Student: The target is the heterocyst frequency control protein PatD from Leptolyngbyaceae.

Target sequence: MENAQANQPLTPELIRHLLANAAHFTAFEAEPTPLMSTYRRLMEIYCVIKAGGIEAQREVAHRLEATERAALLAEIQTLAAQPSMESRVRALQQEIWELEQSVASRLNYLDTIDVQEAAIVQRCLPEIDAYFKALGPAR

Starting minibinder: MDERQRRTVERLREDLDRARRLIASVAEEAGDEAAARHKLPKLDYLESQIDELAEMADAGVPSESFYRFANLIRKELQGVVNRFLRRYGLDR

Folding the sequences together gives this model.
Amino acid sequence: MENAQANQPLTPELIRHLLANAAHFTAFEAEPTPLMSTYRRLMEIYCVIKAGGIEAQREVAHRLEATERAALLAEIQTLAAQPSMESRVRALQQEIWELEQSVASRLNYLDTIDVQEAAIVQRCLPEIDAYFKALGPAR
Amino acid sequence: MDERQRRTVERLREDLDRARRLIASVAEEAGDEAAARHKLPKLDYLESQIDELAEMADAGVPSESFYRFANLIRKELQGVVNRFLRRYGLDR
């Protein structure tokens, strides 16, 4: 009945505590305790930050989408005056739609990460990396 | 990292290499190298994401977090390939 502690803010002190006990939290991924839930939240945020950070990933997702969409729209505009190209224009429109769905899915994933806690984890990243490297990839 | 995670990373790298070759080959046959060039920035980004996934596995992150991220990468890679093939009616 300590579910309120599962939503504790990630402070540097709490992060160090979780890392000092990381071996206990990674073994078998046992029963969800408040600290285990907090550790899992830390690790999800850490994974996103290692993959380039939440804000950086949003910026990349939007930039790549805008660049690719612009190229597809230009291609559609070139072909739209040719009636024989109707099926190719439809394929390009479908490509744009699927691109937008893929980006929305990435953004939804990023929205599930707590941005304030991500900023704290980002500031602690060298300590987190050093701790796991000291444990070694053997476990 | 455990054996399953290692295989997942290897499979993603193989799939990325295969995607690069397929896109290049299809674009060359279609005479449409500009279309392939526009996919390269996303593929390069996915490559860096796979490298980060491997590093997370070496750091010992929980398997649920690892596979959630791996699945996101795989879905996005599959999407790039499928969207490109659809241009030429070659998608499945």

Tutor: Every structure and every effect on binding here is computed, taken from a model's assessment of the interface rather than from measurement.

Student: The first round puts P41W into the binder's second helix. What happens?

Tutor: Predicted binding is greatly reduced. The proline only grazes target L64, whereas tryptophan lies against target R63, L64 and T67. Elsewhere, though, binder E76 stops packing against target R106, and binder R83 leaves target L99. The bulky ring may gain its contacts by shifting the rest of the binder.

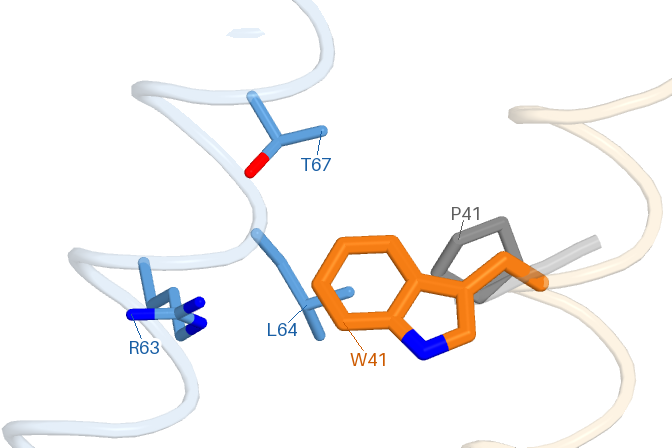
P41W beside target R63, L64 and T67, with the old binder laid onto the new pose, the old side chain gray, the new one orange and target residues blue. These views use one predicted model apiece and draw its polar contacts as dashes; the text follows the consensus of the predictions, so the two can differ.

Student: What about R83Y, in the third helix?

Tutor: It is predicted to be strongly deleterious, and no reliable bound arrangement emerges. The arginine rests against target E95, E98 and L99. A long, positive side chain plausibly suits that acidic patch better than a stiff, neutral ring.

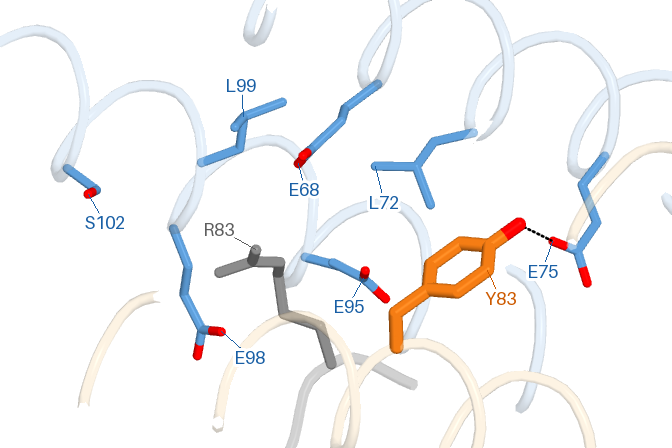
R83Y with nearby target residues including E95, E98 and L99.

Student: And V61E, in the loop between those helices?

Tutor: Predicted affinity is much lower, with the binder's placement left uncertain. Valine sits against target C47, a largely nonpolar contact. A carboxylate there would probably give up water without finding a compensating partner.

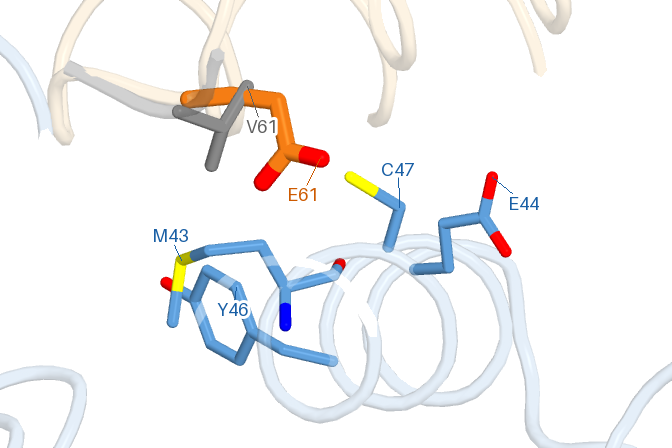
V61E laid onto the earlier design's pose, near target M43, E44, Y46 and C47.

Student: Binder K42 lies near target R106, another positive charge. How does K42E fare?

Tutor: It is predicted to bind far worse. The glutamate settles against target L64 and near the negative target E68, exchanging one like-charge neighbor for another. Binder P62 gains contact with target R40, but binder E76 no longer packs on target R106, and binder R87 loses its salt bridge to target E95. The disturbance appears to reach well beyond the replacement.

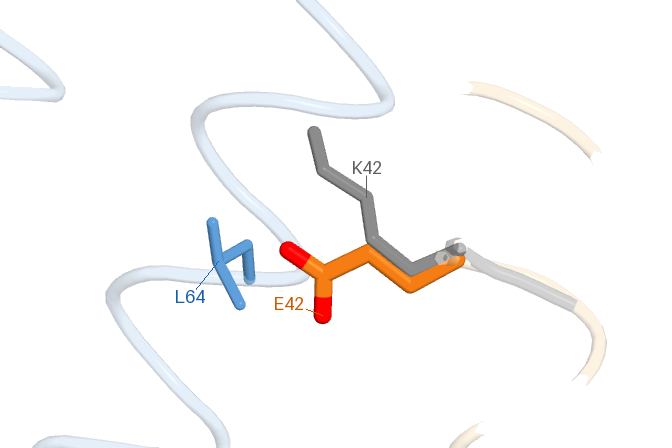
K42E beside target L64, with the old binder laid onto the new pose.

Student: What does Q49R do in the second helix?

Tutor: It is expected to reduce affinity sharply, and the model cannot place the binder with confidence. The glutamine makes a hydrogen bond to target R106. Arginine cannot accept that bond, and it would bring positive charge toward a positive residue.

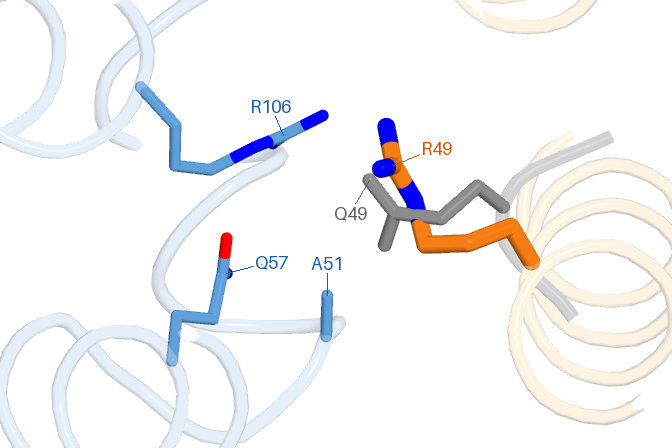
Q49R with target A51, Q57 and R106.

Student: And an uncharged replacement there, Q49W?

Tutor: Again predicted binding is much reduced, with no dependable pose. Charge therefore cannot be the whole explanation. Tryptophan is bulky and, like arginine, lacks the amide oxygen that can accept a hydrogen bond from target R106.

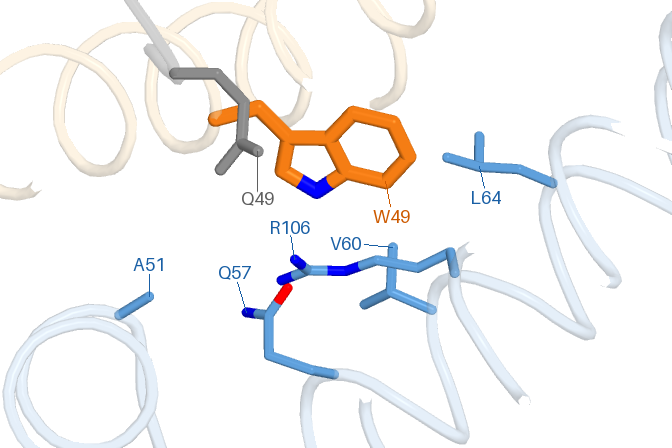
Q49W among target A51, Q57, V60, L64 and R106.

Student: Back on the third helix, how does R83D compare with the current lead?

Tutor: Predicted affinity is lower, though the drop is smaller than with tyrosine. Aspartate still touches target E95 and E98, but it loses target L99 and sets a negative charge beside E98. Binder E52 and E76 also stop packing on target K50 and R106, respectively. Both replacements suggest that arginine's reach and charge matter here.

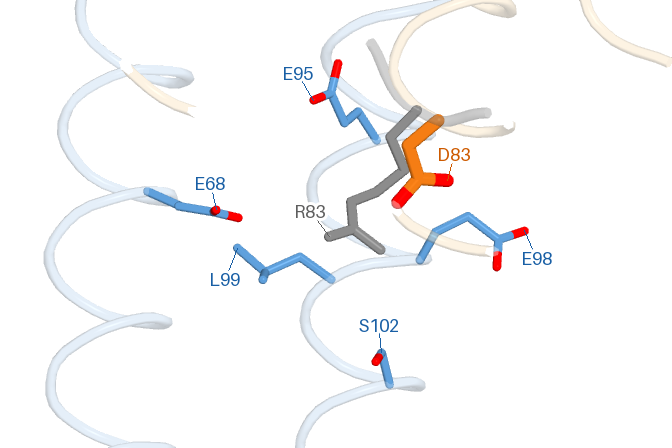
R83D with target E68, E95, E98, L99 and S102.

Student: What comes of L72K in the same binder helix?

Tutor: The prediction is for far worse binding, without a credible docked arrangement. The leucine nestles against target R106 and Y109. An arginine's hydrocarbon stem and a tyrosine's ring both make good surfaces for a nonpolar side chain, while lysine would probably add repulsion from R106.

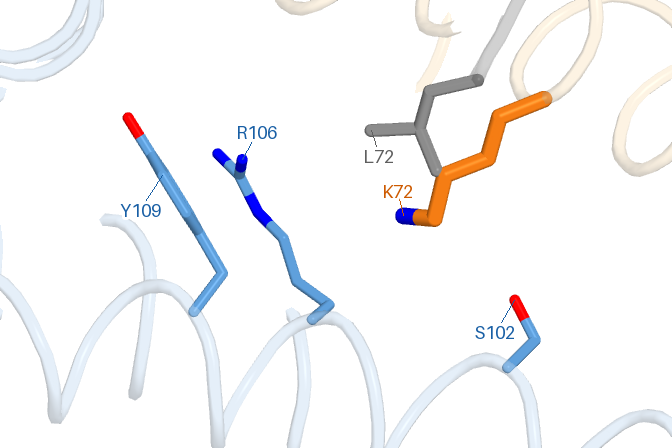
L72K beside target S102, R106 and Y109.

Student: What about E52Q, in the second helix?

Tutor: Predicted binding is improved, and this becomes the current lead. The glutamate packs against target K50 and forms a salt bridge with it, while glutamine rests on target A51 instead. In this design, binder Q49 also hydrogen-bonds to the backbone of target A51. A neutral amide may let the helix sit more comfortably here, and an exposed salt bridge can be worth little because water competes for both charges.

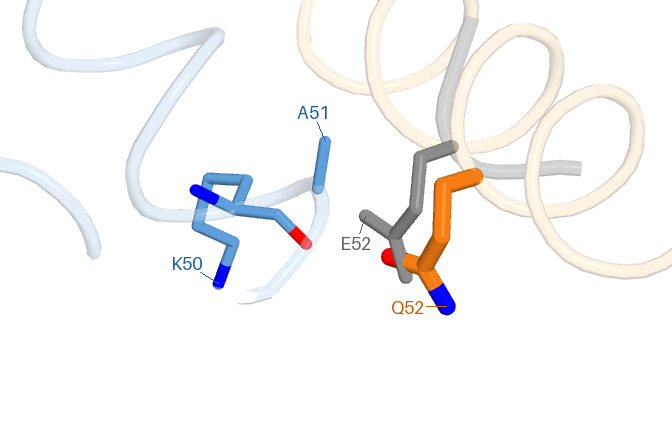
E52Q with target K50 and A51.

Student: With E52Q carried forward, what does A59Y do at the end of that helix?

Tutor: It is predicted to be highly deleterious. Alanine just brushes target Y46 and F132, and tyrosine presses against both, plus target M43. Far away, however, binder H38 leaves target A71, and binder D32 loses a salt bridge with target R88. As with P41W, a large ring may be levering the binder away from its other contacts.

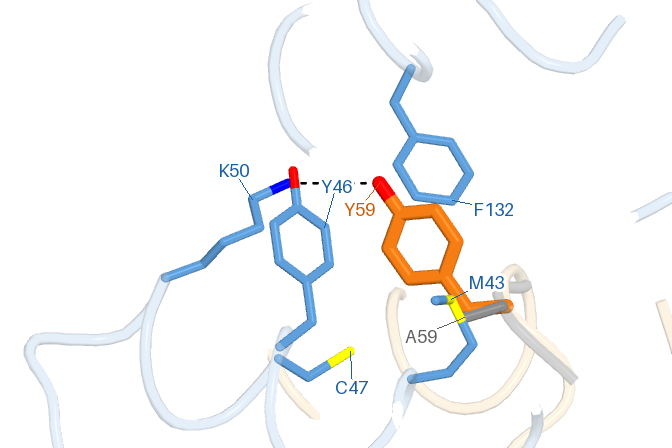
A59Y near target M43, Y46 and F132, with the old binder laid onto the new pose.

Student: How does the current lead respond to Q49K?

Tutor: Its predicted affinity falls steeply, and the pose becomes unreliable. Glutamine's amide both donates and accepts hydrogen bonds, which suits its two target partners, the A51 backbone and R106. Lysine can only donate, and it carries the same charge as R106.

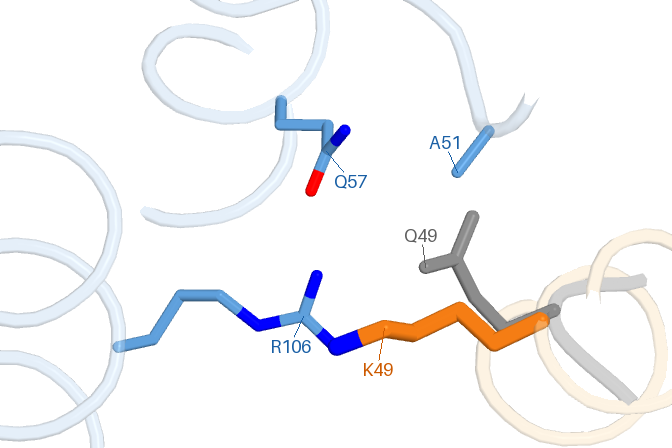
Q49K laid onto the earlier design's pose, with target A51, Q57 and R106.

Student: And Y45K, one helical turn away?

Tutor: That variant is predicted to bind much worse, with no well-defined position on the target. The tyrosine covers target V60 and L64. A thin, charged lysine is probably a poor substitute for a broad ring on this hydrophobic patch.

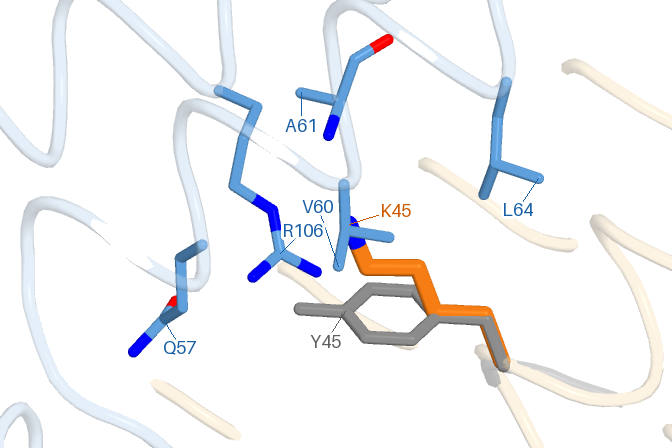
Y45K laid onto the earlier design's pose, near target V60, L64 and R106.

Student: What happens with G60N in the binder's loop?

Tutor: It is expected to reduce affinity. Glycine is only in passing contact with target F132, and asparagine merely skims F132 and target T26. Meanwhile, binder E76 loses its packing against target R106. The local contacts explain little, though the loop may depend on glycine's backbone freedom.

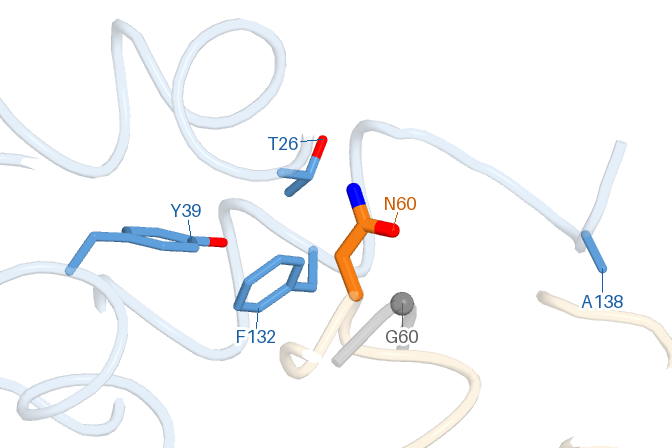
G60N with target T26, Y39, F132 and A138.

Student: What is the outcome for Y45F?

Tutor: Predicted binding is reduced, though less severely than with lysine. Phenylalanine keeps the contacts with target V60 and L64 and adds one with target R106, so the contacts do not account for the decline. The two replacements suggest that the ring does much of the work and that the hydroxyl also contributes.

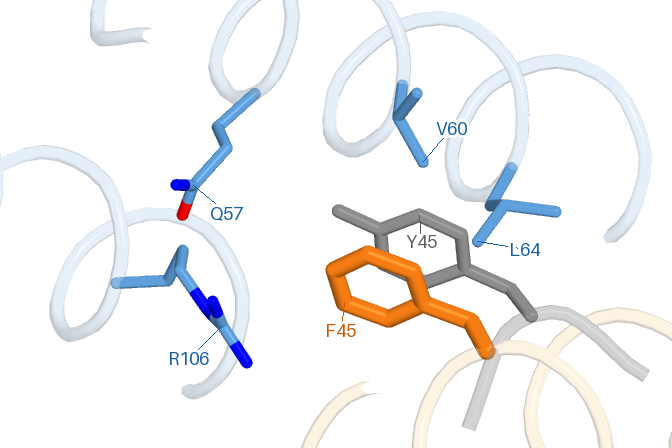
Y45F with target Q57, V60, L64 and R106.

Student: And Q49L?

Tutor: It is predicted to be severely deleterious, and again no trustworthy pose is found. Leucine is close to glutamine in size, but its side chain cannot hydrogen-bond to target R106 or the A51 backbone. With arginine, tryptophan and lysine also faring badly, the amide's hydrogen bonding is the likeliest common explanation.

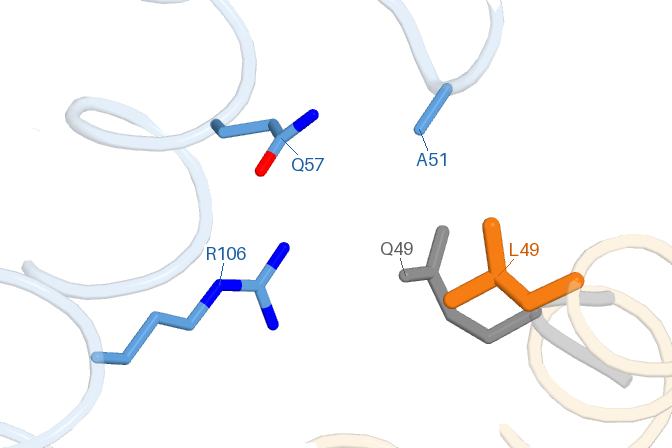
Q49L beside target A51, Q57 and R106.

Student: How about K42V?

Tutor: Predicted affinity is far lower. In the current lead, the lysine makes only glancing contact with target L64, and valine packs against it. Binder Q52 gains contact with target K50, but binder E76 loses its packing on target R106. K42E also trades that packing for contact with L64, so lysine may help preserve the overall alignment, although its own contacts do not show how.

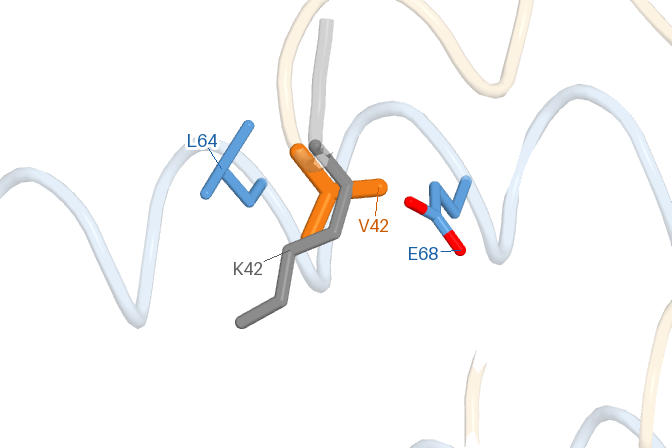
K42V with target L64 and E68.

Student: What does Q78N do in the third helix?

Tutor: It is expected to enhance affinity, so it is kept. Neither glutamine nor the shorter asparagine makes a persistent contact with the target, which leaves the gain unexplained by contacts. An indirect effect on the binder's helices is possible.

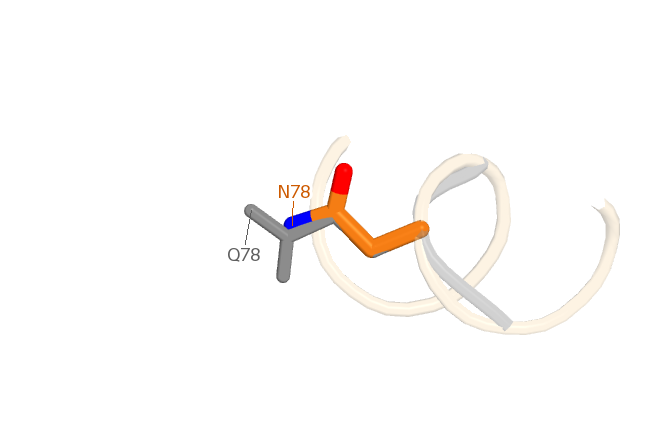
Q78N, with no target residue close enough to be drawn.

Student: Which design comes out best overall?

Tutor: The one carrying E52Q+Q78N. It is predicted to bind better than the starting design, and its interface is modelled with confidence.

Final sequence: MDERQRRTVERLREDLDRARRLIASVAEEAGDEAAARHKLPKLDYLESQIDQLAEMADAGVPSESFYRFANLIRKELNGVVNRFLRRYGLDR

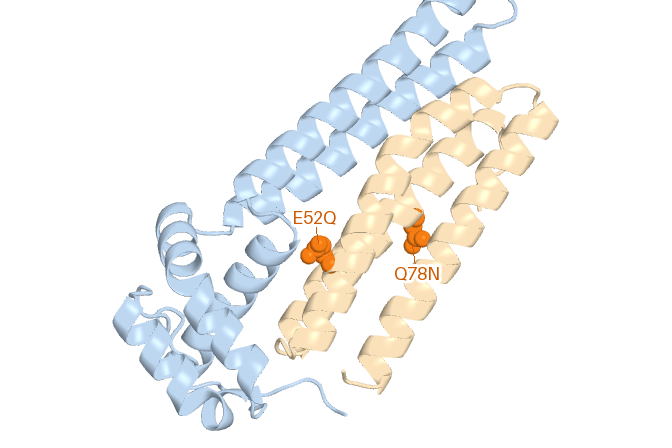
The whole final complex, with the target pale blue, the binder pale orange and the side chains that differ from the start as orange spheres.

Student: So what does this target want from a binder?

Tutor: The predictions favor a binder whose second and third helices match each patch of the target closely. Around target R106, they favor an amide at binder position 49, which also reaches the target A51 backbone, and a nonpolar L72 lying against R106 and target Y109. Binder E76 forms a salt bridge with R106, and its packing there disappears in several designs with lower predicted affinity.

The target's V60 and L64 suit an aromatic residue at binder position 45, preferably tyrosine. Target C47 suits nonpolar partners such as binder V61 and M56, and beside target A51, neutral glutamine is favored over glutamate at binder position 52.

The target's acidic stretch suits long, positive side chains: binder R83 lies against E95 and E98, binder R86 pairs with E98, and binder K39 and R87 pair with E95. Of these, only R83 is tested by replacement. Lysine at binder position 42, glycine at 60 and asparagine at 78 are also favored, for less clear reasons.

The predictions argue against large rings at binder positions 41 and 59, charges on the nonpolar contacts, and any loss of the amide at 49. Extra local contact is a poor bargain when it costs contacts elsewhere along the interface.